Antibody design against the Arg-bearing loop of Dtur_1444

An arginine stands in the middle of a Tyr-Gly-Arg-Lys loop on Dtur_1444, a putative regulatory protein from Dictyoglomus turgidum, giving this site a strongly positive character. The binder is an antibody Fv. Every structure here, and every gain, loss or tie, is a computed estimate rather than a measurement.

Target sequence: MKLINIGFGNMVVSSRIVAIISPDSAPIKRFLSDAKTRNELIDATYGRKTRAVLVLDSGHIVLSALHPETIAARIEGGDKEEESS

Starting heavy and light chains: VH: EVQLVESGGGLVQPGGSLRLSCAASGFTSSNYRIHWVRQAPGKGLEWVASIYLASGFTSYADSVKGRFTISADTSKNTAYLQMNSLRAEDTAVYYCARGSEETGDYDVFDYWGQGTLVTVSS VL: DIQMTQSPSSLSASVGDRVTITCRASQSIYSDLAWYQQKPGKAPKLLIYSASSLQSGVPSRFSGSRSGTDFTLTISSLQPEDFATYYCQQTPSGLLTFGQGTKVEIK

Computed backbone of the complex, before any changes:
């Protein structure tokens, strides 16, 4: 299990993320509005520009001010496999 | 109509303290950020601090961290900058600023106050 | 910390000239850059956000562009009211940085 920081010290379990979506389209905006009315929208942007929409396998949506590429890099770990001896 | 009005500037000795106020009007949502940006005489702009009103989350520039405290009273729609241990290099016009819903980014400032002058001098 | 290096520090131009001002970020900031105009004794005014989006009410002679970490503000035909100092600002994360400013003087 790996936790990743999605801004302001908020963490998400990386294996529970189904999709990382850009918020730039009208269908996404409607999708977010609907999720908010169902209390399934978590705004972790702290008033900054939403840059990434995280879809969780629970059906919850998490908004982050981090770029999708940054979140994707954190999911991948970024570190090389250590091993040797 | 969104308006921002700063107050509380003045002359203070090194090591002294001042409290600046930023009264915001014409905005009905707490889902925004208020920032302080300063400008020393004849110099450029320097971001100082910000607060996200909905949570109270704060950020500071390294140059003021530990000496300045930003806070807000959401019932009065007012942000404050408590400035302690003031130094000569803190002499500047202090602006409060915020973004708008038009840009979608409250760290981009299309609303600014008129500024209040703080002078730190012996 | 991300540093914004703005150039030139000042320039002189005639009415009608094309003016170009640049900012370079010390690392990638994507398109998270804004441009401001400040006239003497006034608060800054937002011109461009997200590198190239024109703020409402700003004349179309102003435009912004990005090439990697290099950002450009262009005034296509300088007008007398464009005498001002121009600043870029990076907007990613919680630490905001302004460029040093470019003073534009009309001949």
């Amino acid at each position: 299990m790996k936790l990743i920081n999605i801004g302001f010290g908020n963490m998400v379990v990386s294996s529970r993320i189904v999709a990382i979506i850009s918020p730039d389209s009208a269908p996404i905006k409607r999708f977010l509005s609907d999720a908010k009315t169902r209390n399934e929208l978590i705004d972790a942007t702290y008033g900054r520009k939403t840059r990434a929409v995280l879809v969780l396998d629970s059906g919850h949506i998490v908004l982050s001010a981090l770029h999708p590429e940054t979140i994707a890099a954190r999911i991948e770990g970024g570190d090389k496999e250590e091993e040797s001896s | 109509e969104v308006q921002l009005v700063e107050s509380g500037g003045g002359l203070v000795q090194p090591g002294g303290s001042l409290r600046l106020s930023c009264a915001a009007s014409g905005f009905t949502s707490s889902n925004y950020r208020i920032h302080w940006v300063r400008q020393a005489p004849g110099k450029g702009l320097e971001w100082v601090a910000s607060i996200y009103l909905a949570s109270g989350f704060t950020s500071y520039a390294d140059s003021v961290k530990g000496r300045f405290t930003i806070s807000a009273d959401t019932s009065k729609n007012t942000a404050y900058l408590q400035m302690n241990s003031l130094r000569a290099e803190d002499t500047a016009v202090y602006y409060c600023a915020r973004g708008s819903e038009e840009t979608g980014d409250y760290d981009v400032f299309d609303y600014w106050g008129q500024g209040t002058l703080v002078t730190v001098s012996s | 910390d991300i540093q914004m290096t703005q150039s030139p520090s000042s320039l002189s131009a005639s009415v009608g000239d094309r003016v170009t001002i640049t900012c370079r970020a010390s690392q990638s900031i994507y398109s998270d850059l804004a441009w401001y105009q400040q006239k003497p004794g006034k608060a800054p005014k937002l011109l461009i956000y997200s590198a190239s989006s024109l703020q409402s009410g700003v004349p179309s002679r102003f435009s912004g562009s990005r090439s990697g970490t290099d950002f450009t503000l262009t005034i296509s035909s300088l007008q007398p009211e464009d005498f001002a100092t121009y600043y870029c600002q990076q907007t990613p994360s919680g630490l905001l940085t302004f460029g040093q400013g470019t003073k534009v003087e009309i001949k």

Numbering runs sequentially along each chain. Antibody residues are marked heavy or light, and all others belong to the target. At the start, heavy Asp107 forms a salt bridge with Arg48, which also hydrogen-bonds to the backbone of light CDR3. Heavy Asp105 and light Asp32 pair with Arg51 on a strand, while heavy CDR2 lies against Phe8, Tyr46 and Gly47. Each design is compared with the parent, meaning the best design so far.

Design 1. Heavy tyrosine 52, which rests on Tyr46 and Gly47, goes to isoleucine, and light tyrosine 30, which rests on His67, goes to glutamine. The pair comes out far behind in the prediction. The model cannot place the antibody with confidence. Losing a broad ring on each side of the site may remove too much support, though the two effects cannot be separated.

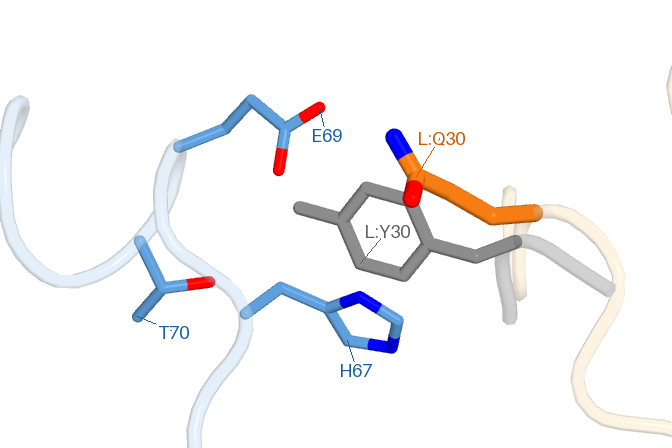
Light tyrosine 30 to glutamine, overlaid on the parent's pose near His67, Glu69 and Thr70, with the old side chain gray, the new one orange and the target blue. Throughout, dashed lines are the polar contacts of just the one model drawn; a bond that most other predictions lack is treated as absent in the text.

Design 2. The mutations are heavy phenylalanine 57 to tyrosine and light proline 92 to valine. The phenylalanine packs against Phe8 and Tyr46, and the proline's backbone hydrogen-bonds to Arg48. The calculation strongly favors this design, which becomes the parent. Both new residues keep those contacts, and the backbone of light Thr91 gains a hydrogen bond to Arg51, although some heavy CDR3 packing and the bond from light Ser50 to Lys49 disappear. Removing the proline may let light CDR3 fit the arginines better, but either mutation could be responsible.

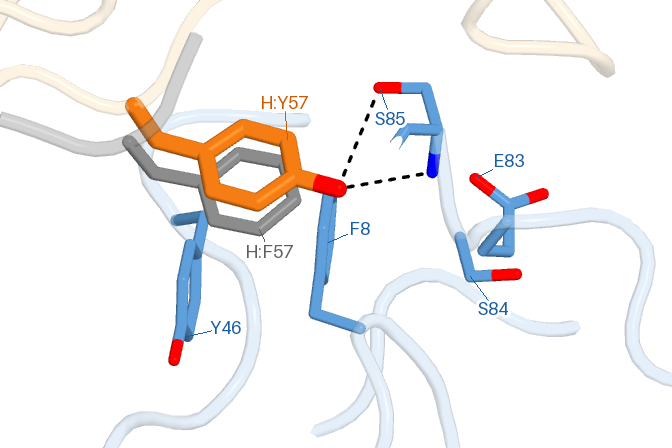
Heavy phenylalanine 57 to tyrosine, with Phe8, Tyr46, Glu83, Ser84 and Ser85.

Design 3. Heavy aspartate 110, a CDR3 residue with no lasting target contact, goes to serine. The mutation is predicted to be tolerated, with no real gain, so the parent stays. The serine makes no contact either, and heavy Arg33 no longer sits near the like charge of Arg48. This aspartate is probably too remote for its charge to matter.

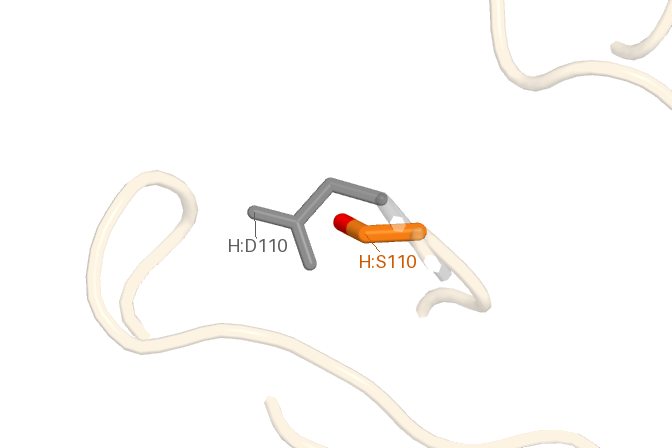
Heavy aspartate 110 to serine, with no target residue near enough to draw.

Design 4. Light aspartate 32 to isoleucine replaces a CDR1 residue that bridges to Arg51 and hydrogen-bonds to His67. By the model, this antibody is much less likely to bind. It adopts a different pose, with the isoleucine against Glu69 and Thr70 on a helix. A hydrocarbon side chain can make neither polar interaction, which suggests that the aspartate helps fix the orientation.

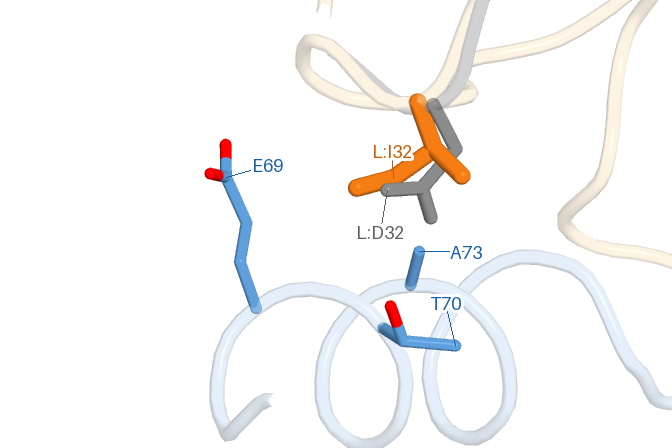
Light aspartate 32 to isoleucine near Glu69, Thr70 and Ala73, with the parent overlaid on this design's pose.

Design 5. Heavy serine 59, which has no steady target partner, goes to threonine, and light valine 92, whose backbone bonds to Arg48, goes to glutamate. The prediction puts the design level with the parent, and neither mutation is kept. The threonine touches Ser85, and the glutamate retains the backbone bond and packs on His67, while light Tyr30 loses a hydrogen bond to Thr70. A contact made through the main chain plausibly allows quite different side chains at light 92.

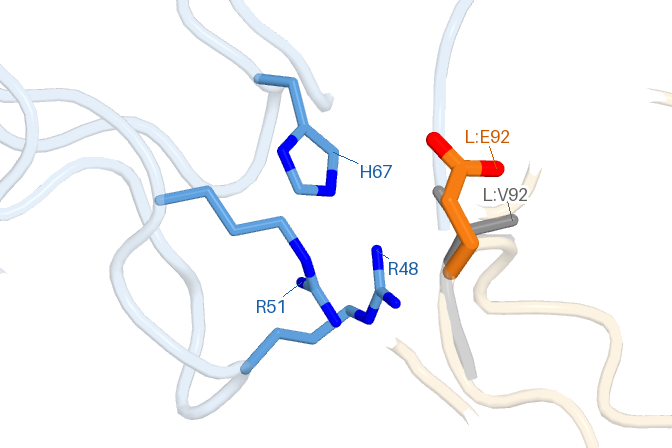
Light valine 92 to glutamate, with Arg48, Arg51 and His67.

Design 6. Light aspartate 32, the partner of Arg51 and His67, now goes to phenylalanine. A much weaker binder is expected, and no reliable pose emerges. With isoleucine and phenylalanine both faring badly, the likely explanation is the missing carboxylate, for which nonpolar bulk is no substitute.

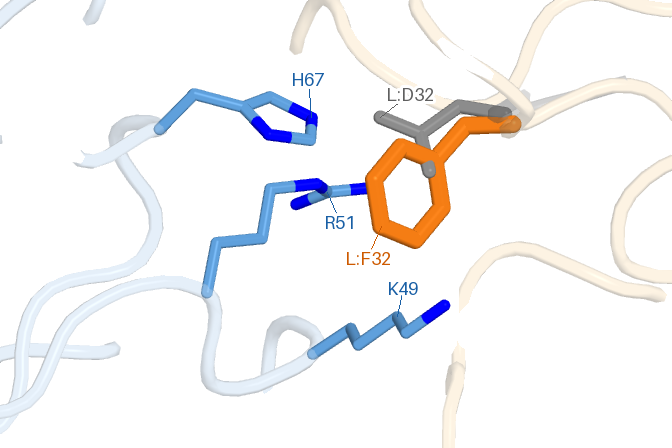
Light aspartate 32 to phenylalanine, overlaid on the parent's pose near Lys49, Arg51 and His67.

Design 7. Heavy serine 59 to isoleucine changes a CDR2 residue that makes no regular target contact. This is predicted to be advantageous, and the design becomes the parent. The isoleucine has no steady contact either, but its neighbors rearrange. Heavy Arg33 shifts its hydrogen bond from the backbone of Tyr46 to that of Gly47 and draws away from Arg48. Heavy Ser55 takes up the Tyr46 backbone, and heavy Tyr52 packs on Arg48. The benefit thus appears indirect, perhaps arising from how the isoleucine supports CDR2.

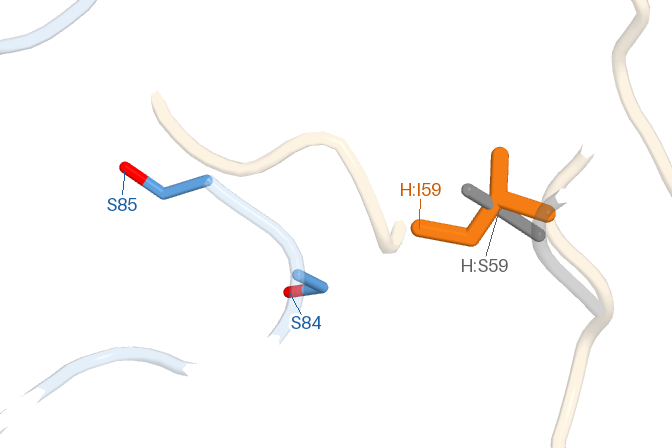
Heavy serine 59 to isoleucine, with Ser84 and Ser85.

Design 8. Light tyrosine 30, which in the parent packs on His67 and Glu69 and hydrogen-bonds to Thr70, goes to serine. The design comes out behind in the prediction. Serine touches only His67, and a new salt bridge between light Asp32 and Lys49 does not make up the difference. Serine keeps a hydroxyl but presumably lacks the reach and surface to cover the helix.

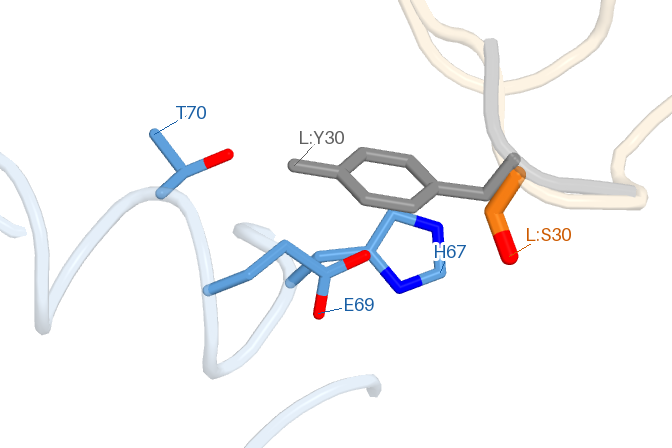
Light tyrosine 30 to serine, with His67, Glu69 and Thr70.

Design 9. Heavy tyrosine 106, lying along Arg48 and Lys49, goes to methionine, while light tyrosine 30 to isoleucine replaces the ring on His67, Glu69 and Thr70. The calculation disfavors the combination. The methionine packs on Gly47 and makes a main-chain hydrogen bond with it, and the isoleucine reaches only His67. The contacts gained with heavy Ile59 also revert. The shrunken footprint at light 30 echoes the serine result, though either mutation could contribute.

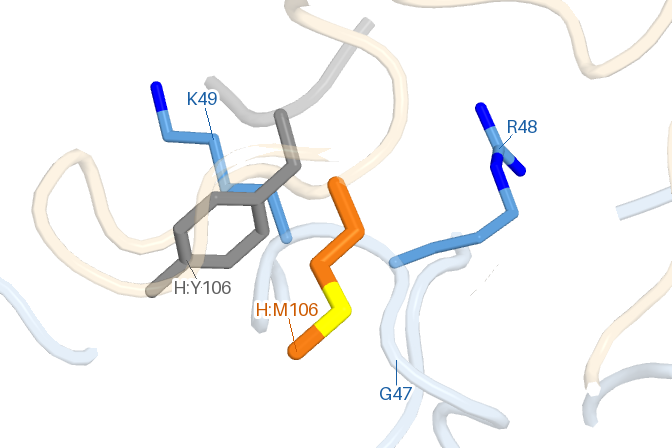
Heavy tyrosine 106 to methionine, with Gly47, Arg48 and Lys49.

Design 10. Here heavy asparagine 31, without a steady target contact, goes to threonine, and light glycine 94, which just grazes Arg48, goes to tyrosine. The result is expected to be a weaker binder. The threonine stays uninvolved, and the tyrosine packs against Phe8, Arg48, Glu83 and Ser85, but heavy Tyr106 lets go of Arg48 and Lys49. The added ring may disturb the fit around the loop, so that extra contact brings no net benefit.

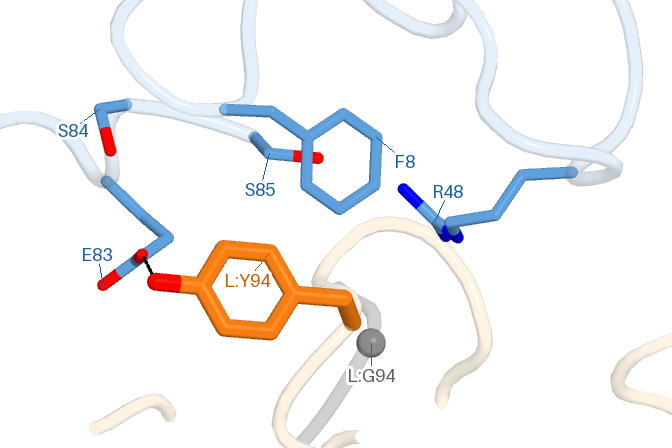
Light glycine 94 to tyrosine, with Phe8, Arg48, Glu83, Ser84 and Ser85.

Design 11. Heavy arginine 33, the CDR1 residue bonded to the Gly47 backbone, goes to lysine, and light leucine 95, which has no lasting target contact, goes to phenylalanine. Together they are predicted to be severely damaging. No dependable pose is found. Lysine preserves the charge but lacks arginine's reach and flat array of hydrogen-bond donors; alternatively, the phenylalanine may crowd light CDR3.

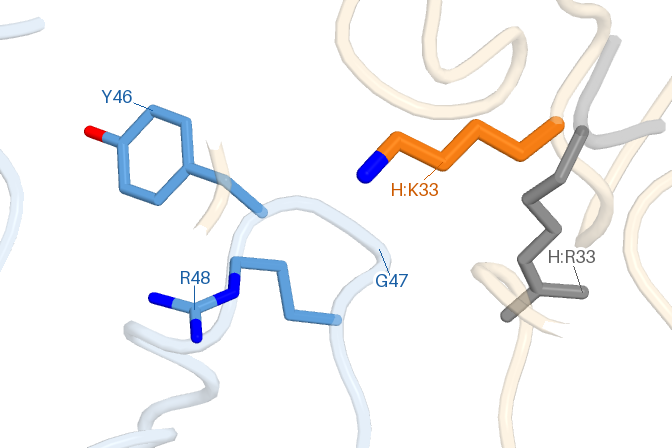
Heavy arginine 33 to lysine, with Tyr46, Gly47 and Arg48.

Design 12. Heavy serine 55 to threonine alters a residue that packs on Tyr46 and bonds to its backbone. It comes with light leucine 95 to alanine, at a position with no steady target partner. The model rates this design less likely to bind. The threonine only brushes Tyr46, the alanine makes no contact, and heavy Tyr106 comes off Arg48. The extra methyl group may misalign the hydroxyl, or the smaller alanine may weaken the antibody's internal packing.

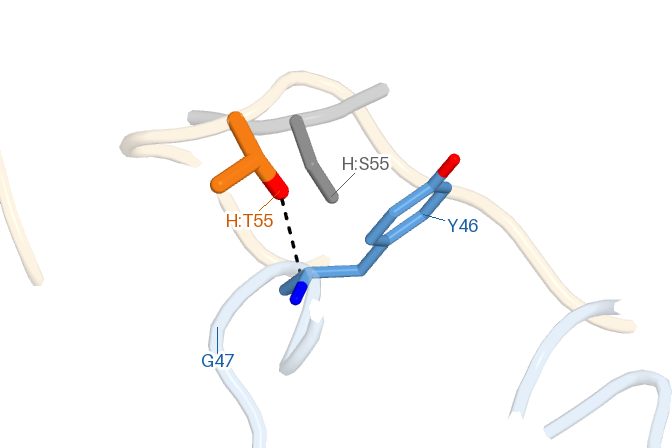
Heavy serine 55 to threonine, with Tyr46 and Gly47.

Design 13. Heavy serine 55 on Tyr46 goes to lysine, and heavy tyrosine 106 on Arg48 and Lys49 goes to aspartate. In the prediction, this design falls well behind. The lysine finds no steady partner and the aspartate scarcely reaches Gly47 and Lys49. Heavy Arg33, Tyr52 and Tyr57 all lose contacts too. An acid might seem suited to a basic loop, but this one forms no salt bridge to offset the lost packing.

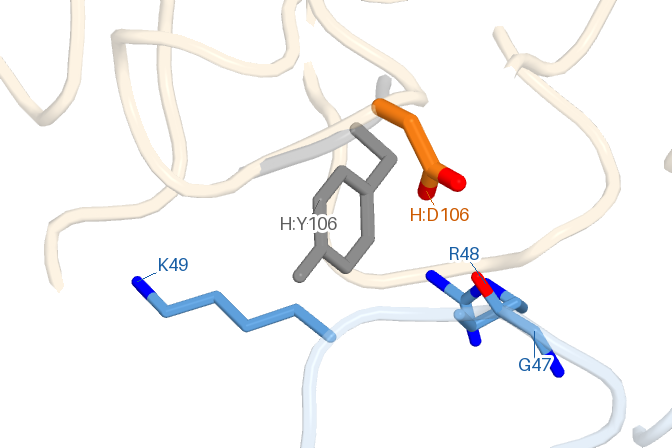
Heavy tyrosine 106 to aspartate, with Gly47, Arg48 and Lys49.

Design 14. Heavy arginine 33 to glutamate reverses the charge on the residue bonded to Gly47, and heavy isoleucine 59 to proline changes one with no steady target contact. The pair is disfavored by the calculation. The glutamate hardly meets Gly47, the proline makes no contact, and heavy Tyr106 leaves Arg48 and Lys49. A carboxylate cannot donate a hydrogen bond to a backbone carbonyl, although the proline could also be distorting CDR2.

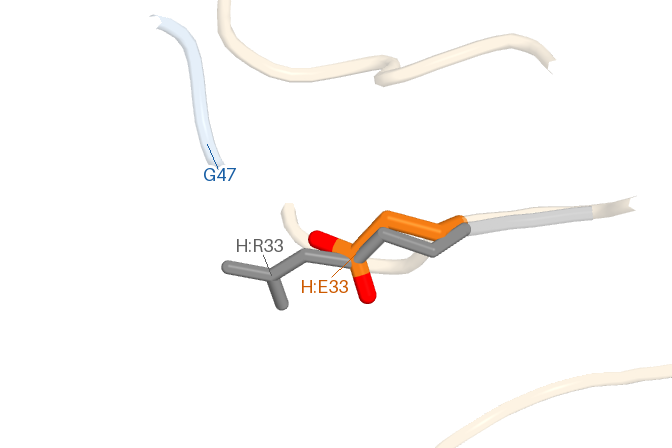
Heavy arginine 33 to glutamate, with Gly47.

Design 15. Heavy isoleucine 59, with no regular target contact, goes to threonine on its own. The model expects a weaker binder. Threonine makes no steady contact, and the neighbors return to their earlier arrangement: heavy Arg33 moves back to Tyr46 and near Arg48, heavy Ser55 loses its hydrogen bond, and heavy Tyr52 leaves Arg48. Since threonine is also branched, isoleucine's larger nonpolar side chain is probably what counts.

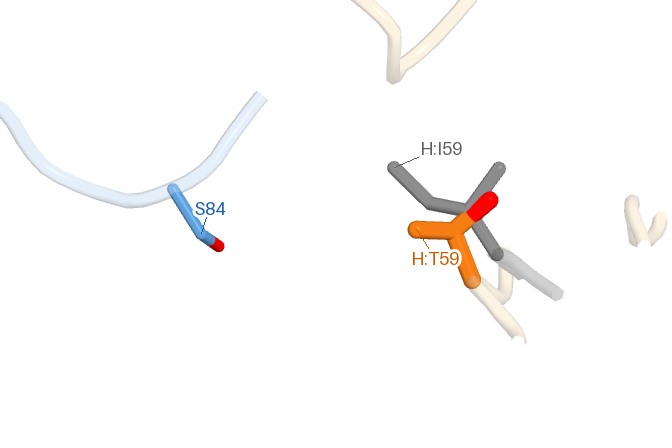
Heavy isoleucine 59 to threonine, with Ser84.

Design 16. Heavy tyrosine 52, packed on Gly47 and Arg48, goes to leucine. This is predicted to be damaging. The leucine settles on Tyr46 and Gly47, heavy Ser55 loses its hold on Tyr46, and heavy Arg33 switches back to the Tyr46 backbone. A flat ring probably covers the glycine and reaches the arginine better than an aliphatic chain does.

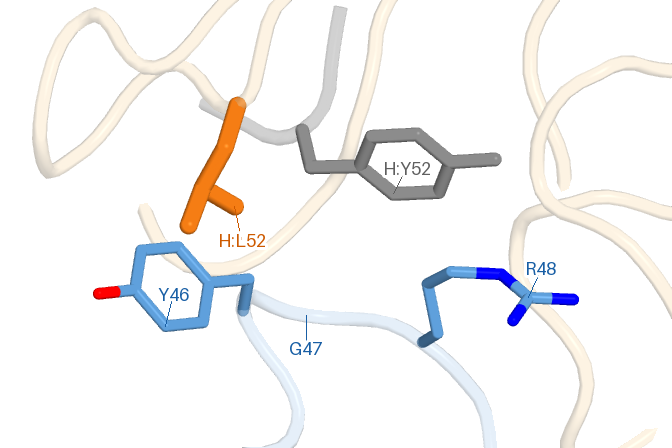
Heavy tyrosine 52 to leucine, with Tyr46, Gly47 and Arg48.

Design 17. Heavy tyrosine 57, on Phe8 and Tyr46, returns to phenylalanine, and heavy glycine 104, which lightly touches Lys49, goes to proline. Binding becomes much less likely, by the model. Both positions keep their contacts, but heavy Tyr106 loses Arg48 and Lys49. Proline may force an unsuitable shape on heavy CDR3, though a cost from the missing hydroxyl cannot be excluded.

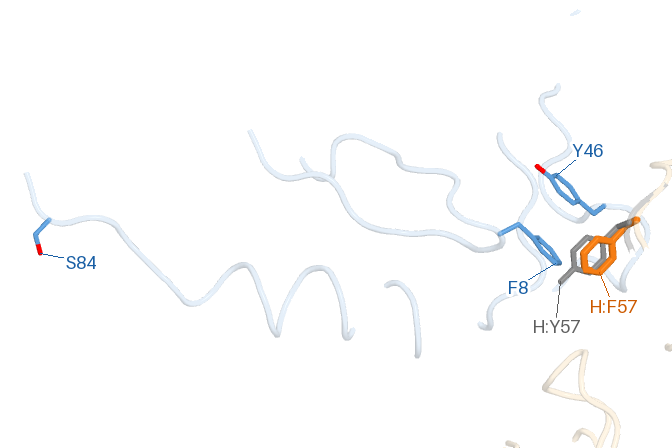
Heavy tyrosine 57 to phenylalanine, with Phe8, Tyr46 and Ser84.

The best overall is design 7, which carries heavy phenylalanine 57 to tyrosine, heavy serine 59 to isoleucine and light proline 92 to valine. It comes out far ahead of the start in the prediction, with moderate confidence in the modelled interface.

Final heavy and light chains: VH: EVQLVESGGGLVQPGGSLRLSCAASGFTSSNYRIHWVRQAPGKGLEWVASIYLASGYTIYADSVKGRFTISADTSKNTAYLQMNSLRAEDTAVYYCARGSEETGDYDVFDYWGQGTLVTVSS VL: DIQMTQSPSSLSASVGDRVTITCRASQSIYSDLAWYQQKPGKAPKLLIYSASSLQSGVPSRFSGSRSGTDFTLTISSLQPEDFATYYCQQTVSGLLTFGQGTKVEIK

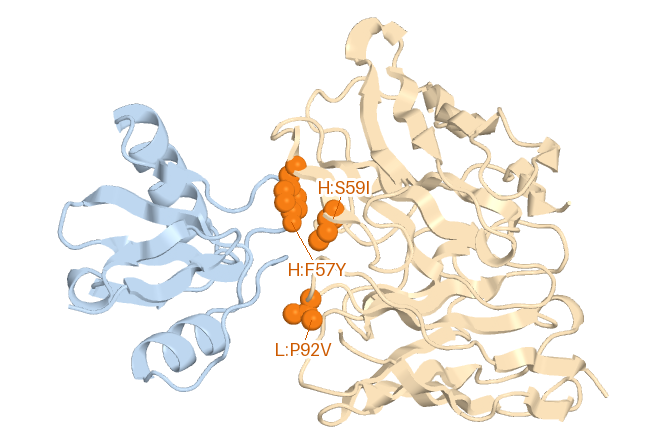
The final complex, with the target pale blue, the antibody pale orange and the side chains that differ from the start as orange spheres.

The predictions favor a binder that meets the target's arginines with well-placed acids and backbone hydrogen bonds. Light Asp32, facing Arg51 and His67, is the best-supported case. Heavy Asp105 and Asp107 supply further salt bridges, though neither was varied. Light 91 and 92 work through their backbone, and valine or glutamate appears acceptable at light 92.

Around these charges, the calculation prefers tyrosines: light 30 over His67, Glu69 and Thr70, heavy 52 over Gly47 and Arg48, and, on evidence from paired mutations only, heavy 57 on Phe8 and Tyr46 and heavy 106 along Arg48 and Lys49. The target loop's backbone is best served by heavy Arg33 and the small heavy Ser55, with nonpolar isoleucine at heavy 59 apparently helping to position them.

The clearest things to avoid, by the model, are hydrophobic residues at light 32 and smaller side chains at light 30 or heavy 52. Paired mutations also suggest caution with bulk at light 94, proline at heavy 104, and acids that displace an existing contact without gaining a charged partner.